# Designing a nanobody against a CGNR zinc finger protein

A phenylalanine followed by three consecutive prolines marked one loop of the target, a zinc finger CGNR domain-containing protein from Mycobacteriaceae. Prolines restrict backbone motion, so this aromatic ring sat beside a stretch of chain with little freedom to move.

Target sequence: MSPTSTSSHSSEPLPILLANTVSIARGRVEDALADPSKVNGWVGTTGEQFALFPPPSSTEHIDESDAVRLVSLRDAVRRLAAEKTRDPRTLGQSPVTDVATATSILNASAALGSVWPELQWHGPEAFRRDVWADGTYVDALTTIIARQTMELMTSPQWDRLRPCLAPGCAYFFVKDHLRRQWCAAACGNRARVARHAQRHSTD

Starting nanobody (VHH) sequence: QVQLQESGGGLVQPGGSLRLSCAASGSNVIINAMGWYRQAPGKQRELVAAIFRRGSTYYADSVKGRFTISRDNAKNTVYLQMNSLKPEDTAVYYCTAVSKEERRMYWGQGTQVTVSS

Computed backbone of the complex, before any changes:
């Protein structure tokens, strides 16, 4: 892919990155948030994208209850994404069984932490920082992601959400241009190979 | 209304030390976190160190091992001990504080630290 030929990157909005912590490997559902250590790893990597104050302490990453709340939000987001897209996939489905429950989880997550935005004006530029005061860094991040989910779901991007239908994929993606069919190039290759094999086996 | 007053800045030779102080005054609210940002000429304001009410801390990589942040909760005062100072530490240092009750992040007026021979 030429760096000058597209206006967008393969990076997804944060709620979709959270949703894509569920994957399929060797026919089995895998969860990048399967335990608190993995949650802390994901939060550490993902949280680098935010100028959150105070920043996380190196010793406060092991609270199991805040990890459960983030996973609950992830499952609610996947349920609502599946509803929006009429997702036909049967593997990797969210354990949240209905839209009302998913919406309730989303609303509770958005109200979870004491998190608010602050605008900082510095010369010719302004930038935004999210500030949090109580609870844990993971709860603050869960709150931010839930609010970003609400913004996504009420924006034109929500209408561009698609499930990746490549064989063995559980991901969602937001079409950043009309011709995008897959969450990643590797998924497109897998789909082309599978279609070719199917034509030869059925003939 | 919370007000932050910094003190302790000044001119120091490379390798020297300074101790910054910042006292929060005003209404009787709990200050949940305090910290220090700095801004060098022509650069963006950057977080240097922070301390939570419960005592956990954060340091930017550029200052780890040289700077120590501490807090006196009874006085609502934060301190930044700056050792082994380098010319690149030259900046205006700003105290910050966060109150959940006020839903505000407060800033001091800044104190100049200059490291030069």
């Amino acid at each position: 892919m030429s760096p000058t030929s597209t206006s967008s990157h393969s990076s997804e909005p944060l709620p979709i990155l959270l949703a894509n912590t569920v994957s399929i490997a060797r026919g089995r559902v895998e969860d990048a948030l399967a335990d608190p250590s993995k949650v802390n790893g994901w939060v550490g990597t993902t949280g680098e994208q935010f100028a959150l104050f105070p920043p996380p302490s190196s010793t406060e990453h092991i609270d199991e209850s805040d990890a459960v709340r983030l996973v609950s939000l992830r499952d609610a987001v996947r349920r609502l994404a599946a509803e929006k897209t009429r997702d036909p996939r049967t593997l990797g489905q969210s354990p949240v069984t209905d839209v009302a429950t998913a919406t309730s989880i989303l609303n509770a997550s958005a109200a979870l932490g004491s998190v608010w935005p602050e605008l900082q004006w510095h010369g010719p530029e302004a930038f935004r920082r999210d500030v949090w005061a109580d609870g844990t860094y993971v709860d603050a991040l869960t709150t931010i992601i839930a609010r970003q989910t609400m913004e996504l779901m009420t924006s034109p991007q929500w209408d561009r959400l698609r499930p990746c239908l490549a064989p063995g994929c559980a991901y969602f993606f937001v079409k950043d241009h009309l011709r995008r069919q897959w969450c990643a190039a590797a998924c497109g290759n897998r789909a082309r190979v599978a279609r070719h094999a199917q034509r030869h086996s059925t003939d | 209304q919370v007000q932050l007053q910094e003190s302790g800045g000044g001119l120091v030779q490379p390798g020297g030390s300074l101790r910054l102080s910042c006292a929060a005054s005003g209404s009787n609210v709990i200050i949940n976190a305090m910290g220090w940002y700095r801004q060098a000429p022509g650069k963006q304001r950057e977080l240097v160190a922070a301390i939570f009410r419960r005592g956990s801390t954060y340091y930017a990589d550029s200052v780890k091992g040289r700077f120590t942040i501490s807090r006196d909760n009874a006085k609502n005062t934060v301190y930044l001990q700056m050792n082994s100072l380098k010319p690149e530490d030259t900046a205006v240092y700003y105290c910050t504080a966060v109150s959940k009750e006020e839903r505000r992040m407060y800033w001091g007026q800044g104190t100049q630290v200059t490291v030069s021979s």

All structures and binding outcomes here came from computation, and none was measured. Each mutant was made from the working design, the best nanobody up to that point, and compared with it. Mutations were always in the nanobody, and residues were numbered sequentially along each chain rather than by an antibody scheme.

## 1. M34->V + R103->L

Together, M34->V in CDR1 and R103->L in CDR3 were predicted to destabilize the complex. One shortened a hydrophobic side chain and the other removed a positive charge. Neither the starting nanobody nor the mutant could be placed reliably on the target, so contacts offered no explanation.

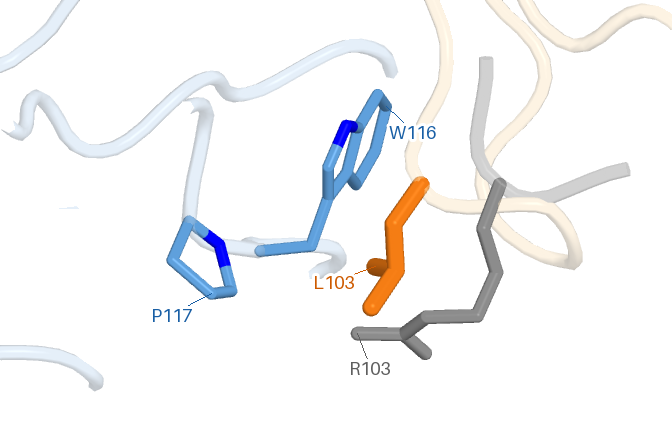
R103->L near target W116 and P117, with the old binder overlaid on the new pose, the old side chain in gray, the new one in orange and target residues in blue. Dashes in these pictures mark polar contacts in a single prediction; only those that persist from model to model count as bonds in the text.

## 2. M105->R

The CDR3 mutation M105->R was predicted to destabilize the complex. It exchanged a flexible, nonpolar side chain for a longer, charged one. The binding mode was uncertain both before and after, which left the cause unknown.

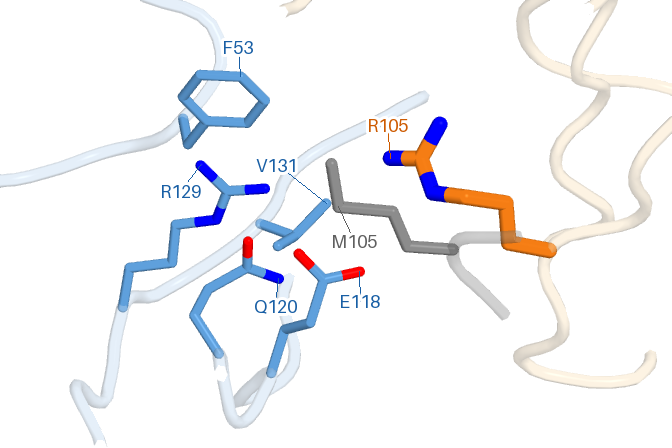
M105->R with target F53, E118, Q120, R129 and V131.

## 3. Y58->W + R103->D

For Y58->W + R103->D, the prediction was a destabilized complex. The pair enlarged an aromatic side chain in CDR2 and reversed a charge in CDR3. No dependable interface emerged, and the two effects could not be separated.

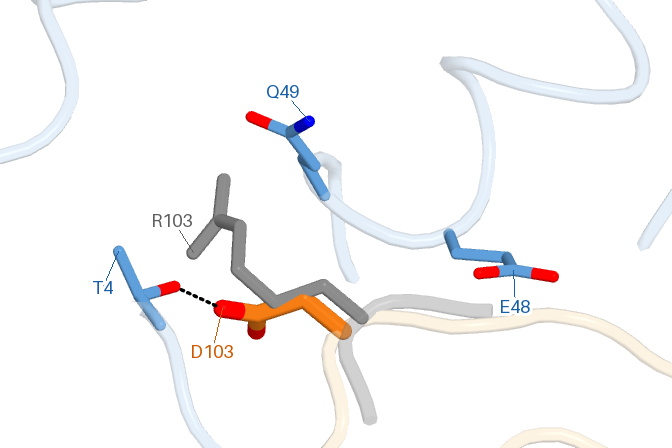
R103->D near target T4, E48 and Q49, with the old binder overlaid on the new pose.

## 4. A33->F

Placing a phenyl ring in CDR1 through A33->F was predicted to destabilize the complex. The nanobody still lacked a well-defined position on the target, so the ring had no contacts that could be trusted. The starting sequence remained the working design.

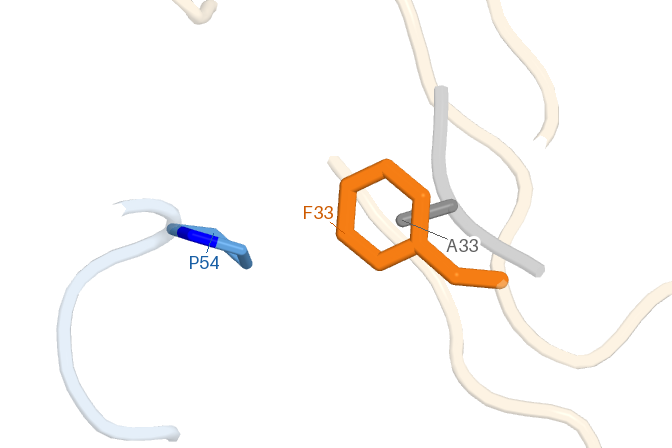
A33->F beside target P54.

## 5. A33->V

At the same position, A33->V was predicted to stabilize the complex greatly. The nanobody now adopted a well-defined binding mode, with V33 resting against target F53 and A133.

Valine thus touched both the proline-rich loop and a segment far from it in sequence. Since phenylalanine had done worse than alanine, the gain probably reflected a compact, branched shape as well as hydrophobicity. This mutant became the working design.

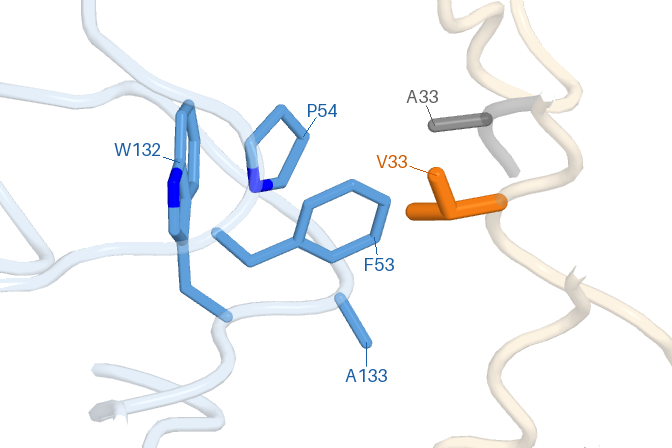
A33->V with target F53, P54, W132 and A133.

## 6. R104->N

R104->N, in CDR3, was predicted to destabilize the complex severely. The arginine had only grazed target W116 and E118, yet with asparagine the binding mode became uncertain. Such light contact did not explain so large a loss, although the arginine may have supported the loop's shape or supplied useful charge near target E118.

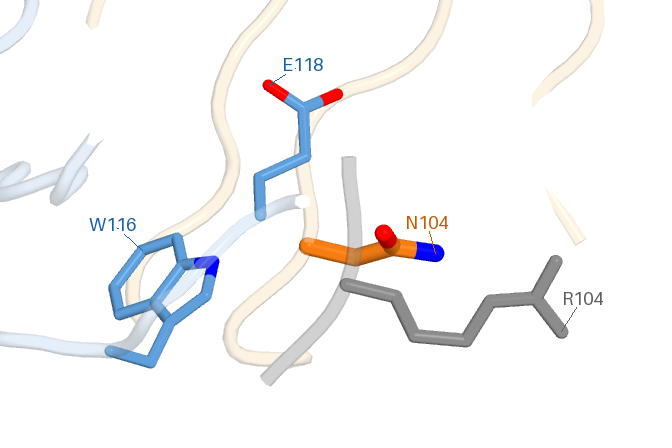
R104->N near target W116 and E118.

## 7. M105->Y

The mutation M105->Y strongly destabilized the predicted complex. Methionine had lain against target F53 and E118 and made a backbone hydrogen bond to E118. With tyrosine, the nanobody could no longer be positioned reliably, perhaps because a rigid ring fitted poorly where a flexible chain had been.

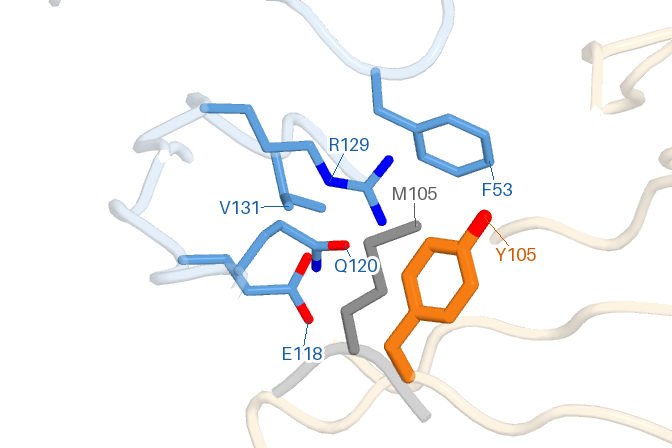
M105->Y with target F53, E118, Q120, R129 and V131.

## 8. M105->R

Made this time in the presence of V33, M105->R was predicted to stabilize the complex. Arginine kept methionine's packing against target F53 and E118, and a salt bridge to E118 appeared in place of the backbone hydrogen bond. Nanobody A50 also shifted its contact from target F53 to P54.

Arginine probably suited this spot because its hydrocarbon stem could pack while its charged tip met the glutamate. The same mutation had been unfavorable in mutant 2, which suggested that it helped only once V33 had settled the interface. The working design now carried V33 and R105.

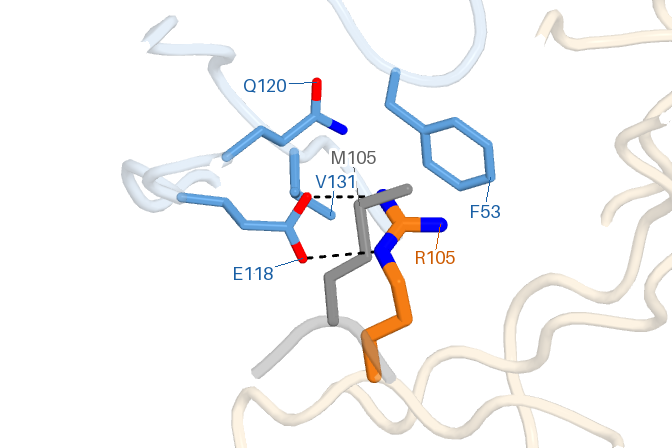
M105->R with target F53, E118, Q120 and V131.

## 9. N32->Q

Lengthening a CDR1 amide with N32->Q was predicted to destabilize the complex sharply. Asparagine had sat against target A133, whereas the glutamine mutant had no clear binding mode. The extra methylene may have moved the polar amide to an unsuitable spot, though no reliable structure could confirm this.

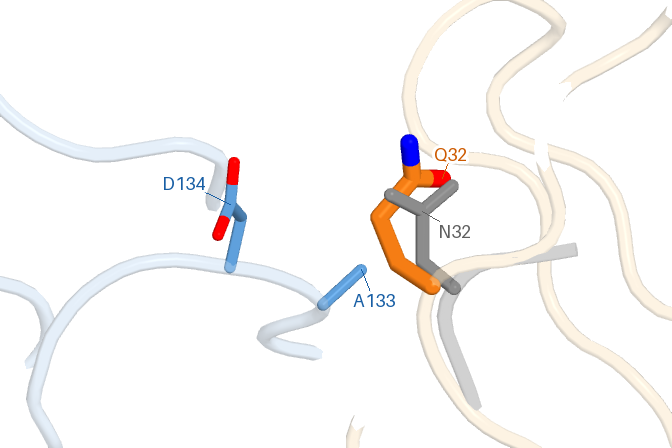
N32->Q beside target A133 and D134.

## 10. K100->T

A large predicted destabilization followed K100->T in CDR3. Lysine had reached target S114, A133 and D134, forming a salt bridge with the aspartate, and without it the nanobody's placement became doubtful. Threonine, being short and neutral, probably supplied neither the reach nor the charge for this acidic part of the site.

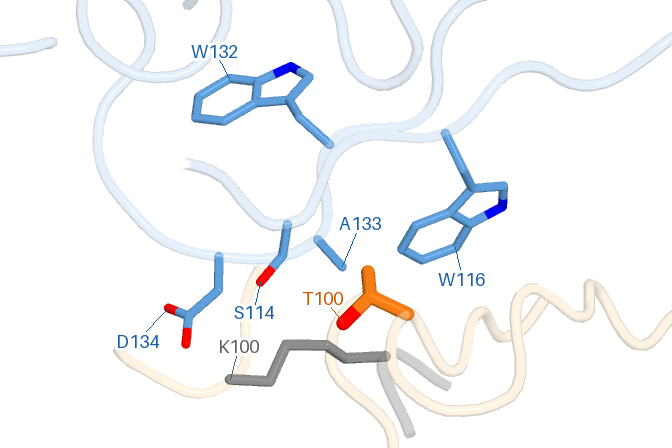
K100->T with target S114, W116, W132, A133 and D134, the mutant superimposed on the earlier design's pose.

## 11. S99->N + R105->K

The CDR3 pair S99->N + R105->K was predicted to destabilize the complex greatly. Serine had only brushed target W116, while arginine had contacted target F53 and formed the salt bridge to E118. The mutant gave no trustworthy interface.

Keeping a positive charge at position 105 was therefore not enough in this combination. The cause could have been the loss of arginine's broad guanidinium group, the larger residue at 99, or both.

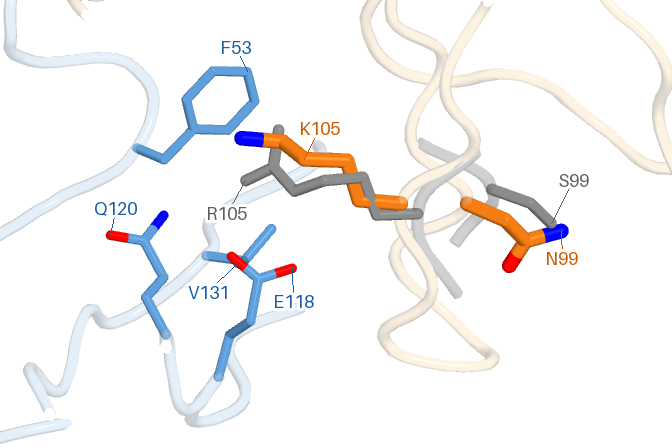
S99->N + R105->K with target F53, E118, Q120 and V131, the mutant superimposed on the earlier design's pose.

## 12. F52->G

In CDR2, F52->G was predicted to destabilize the complex severely. The phenyl ring had nestled against target P54, W132 and A133, and with glycine the binding mode was unresolved. Removing the whole side chain probably cost that packing and may also have loosened the CDR2 backbone.

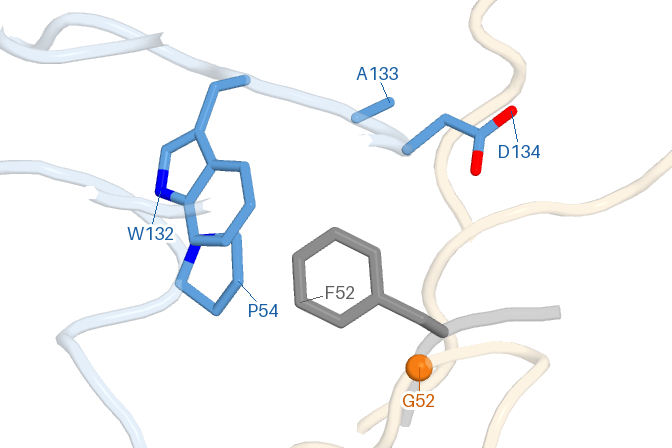
F52->G with target P54, W132, A133 and D134.

## 13. V98->Y + R105->L

With V98->Y + R105->L, the modelled complex was strongly destabilized. Nanobody V98, in CDR3, had occupied a hydrophobic patch formed by target F53, W116 and V131, while R105 had touched target F53 and paired with E118. No dependable arrangement remained in the mutant.

Tyrosine may have crowded the patch, and leucine could not form a salt bridge, but neither mutation was tested alone.

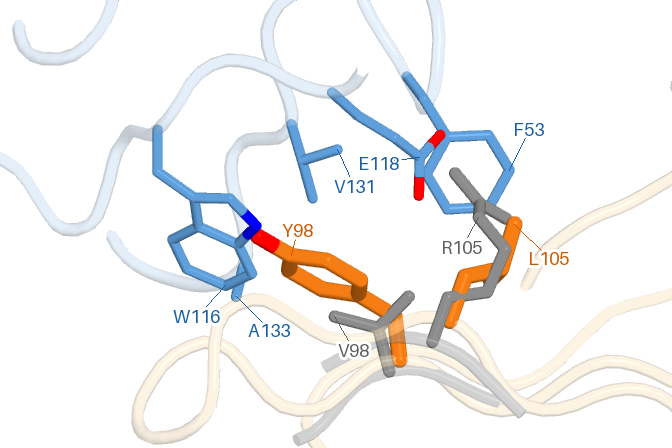
V98->Y + R105->L with target F53, W116, E118, V131 and A133, the mutant superimposed on the earlier design's pose.

## 14. S99->M

The single mutation S99->M was predicted to destabilize the complex greatly. Serine had made only glancing contact with target W116, yet methionine left the nanobody's position unsettled, so lost contacts did not account for the result. Taken with mutant 11, it suggested that CDR3 needed a small residue here to hold its shape.

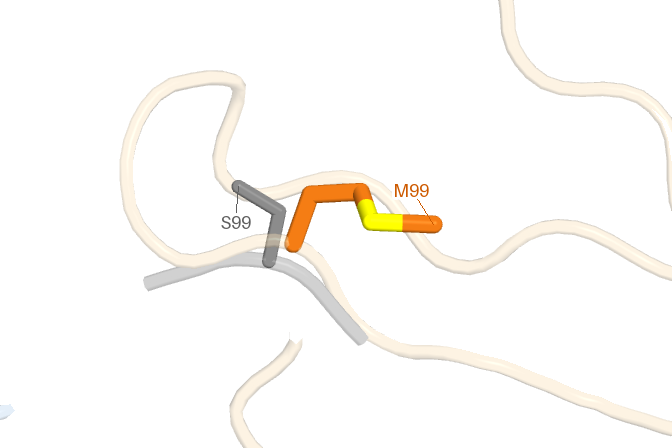
S99->M, with the mutant superimposed on the earlier design's pose and no target residue near enough to be drawn.

## 15. T57->Y

T57->Y, in CDR2, was predicted to destabilize the complex. Tyrosine retained threonine's backbone hydrogen bond to target S57 and added packing against target T59. Nanobody S56 also gained a hydrogen bond to target E60. These gains did not explain the outcome, and they showed that a model with extra contacts could still fare worse.

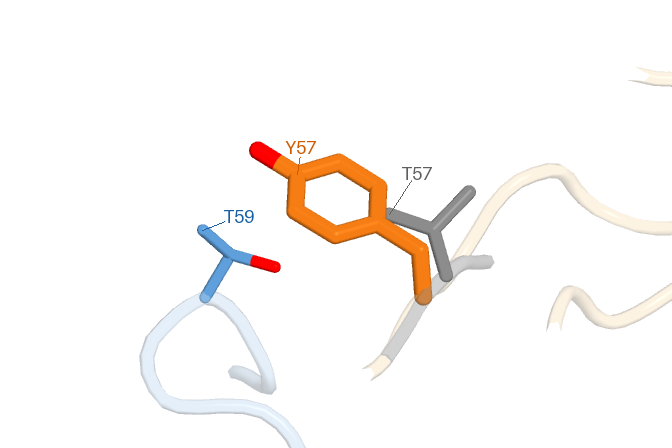
T57->Y beside target T59.

## 16. F52->N

Introducing a small amide with F52->N destabilized the predicted complex. Where phenylalanine had touched target P54, W132 and A133, asparagine found no consistent partner, and nanobody A50 lost its contact with target P54. Like the glycine mutant, this one suggested that position 52 needed enough side chain to reach the target's proline and tryptophan.

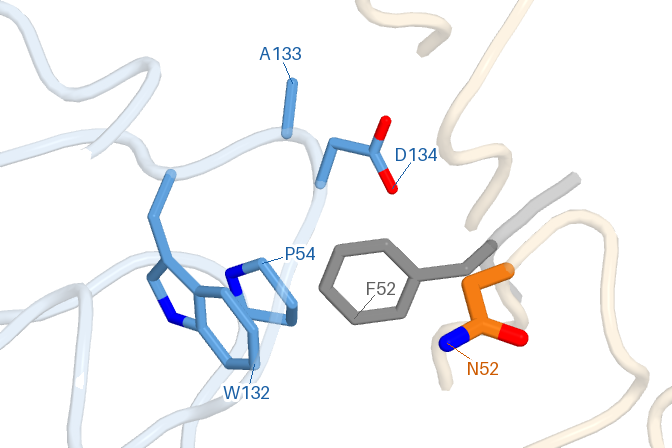
F52->N with target P54, W132, A133 and D134.

## 17. N32->M + F52->R

The combination N32->M + F52->R was predicted to stabilize the complex. Methionine lay against target D134, whereas asparagine had touched A133. Arginine preserved the packing against target P54 and W132 and added hydrogen bonds to the backbone of target W132 and A133, which a phenyl ring could not make.

In the nanobody framework, Y37 gained packing and a hydrogen bond with target Q120, and Q39 gained a hydrogen bond to the backbone of target H122. In exchange, nanobody A50 lost contact with target P54, and nanobody R54 and T57 lost their hydrogen bonds to target G135 and S57, respectively.

Arginine's combination of reach and hydrogen bonding was a plausible contributor, but neither mutation could be credited alone. Both joined the working design.

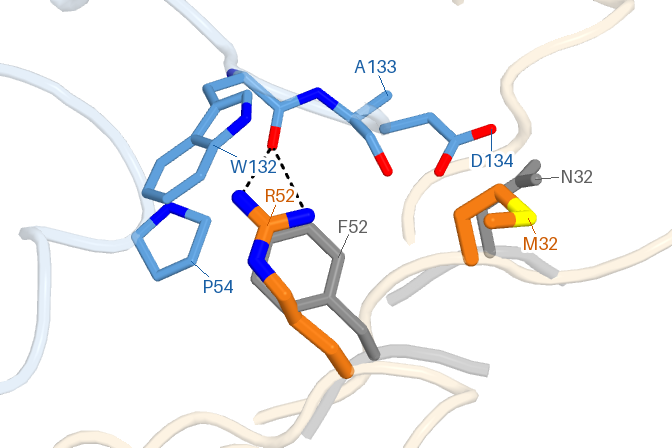
N32->M + F52->R with target P54, W132, A133 and D134.

## 18. S56->R + R103->G

S56->R in CDR2 with R103->G in CDR3 was predicted to destabilize the complex severely. R56 formed a salt bridge with target E60, which serine had only skimmed. R103 had rested against target W116 and hydrogen-bonded to the backbone of target V115, despite lying near the like charge of target R147. Glycine kept only a faint contact with W116.

The nanobody also shifted, separating its V33 from target P54 and its Y37 from target Q120. The lost contacts and a more flexible CDR3 may have outweighed the new salt bridge, although R56 could itself have driven the shift. Neither mutation was kept.

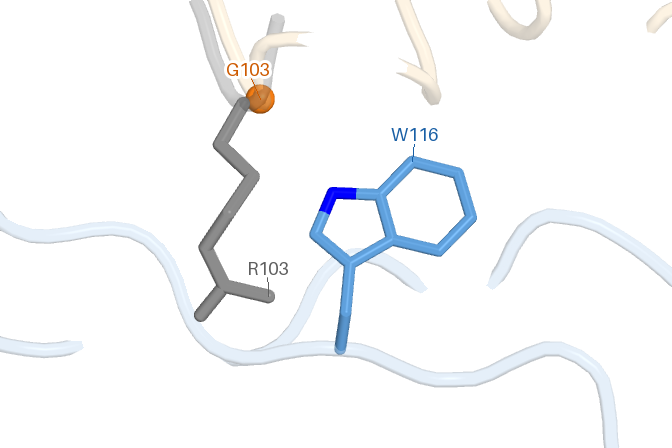
R103->G near target W116, with the old binder overlaid on the new pose.

## What the target wanted from a binder

The best design was mutant 17, which carried N32->M + A33->V + F52->R + M105->R. Its interface was modelled with confidence, and its complex was predicted to be far more stable than that of the starting nanobody.

Final sequence: QVQLQESGGGLVQPGGSLRLSCAASGSNVIIMVMGWYRQAPGKQRELVAAIRRRGSTYYADSVKGRFTISRDNAKNTVYLQMNSLKPEDTAVYYCTAVSKEERRRYWGQGTQVTVSS

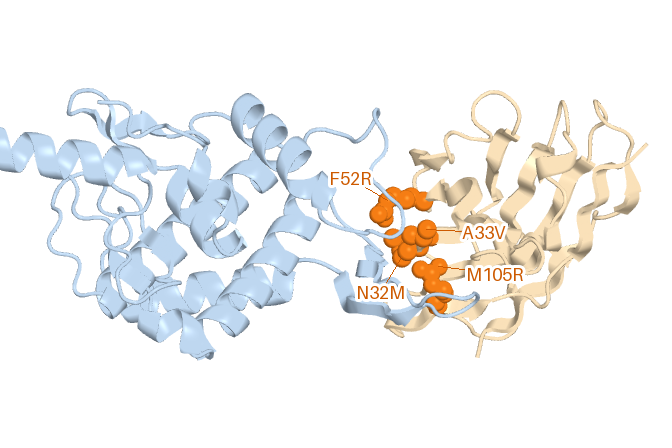
The whole final complex, with the target in pale blue, the nanobody in pale orange and the side chains that differed from the start as orange spheres.

The predictions favored a binder that surrounded target F53, as nanobody V33, Y37, L47, A50, T96, V98 and R105 did. A compact hydrophobic side chain at position 33 gave the clearest single gain, and valine at 98 appeared to suit the neighboring patch at target W116 and V131.

Around this center, the predictions favored long, positively charged side chains with specific partners. Nanobody K100 paired with target D134 and, once V33 was present, R105 paired with target E118. Nanobody R52, favored together with M32, combined packing with hydrogen bonds to the target backbone, as did R103. Framework residues Y37, Q39, Q44, R45 and W107 extended the interface along the target from Q120 to F127, although no mutation tested them.

The predictions argued against aromatic rings at nanobody positions 33 and 105, short side chains at 52 and 100, glutamine at 32, and larger residues at 99. They also favored keeping R104, despite its light contact, and probably R103, whose replacements all came in unfavorable double mutants. Added contacts at the edge of the site, near target T59 and E60, brought no net predicted benefit in the mutants that made them.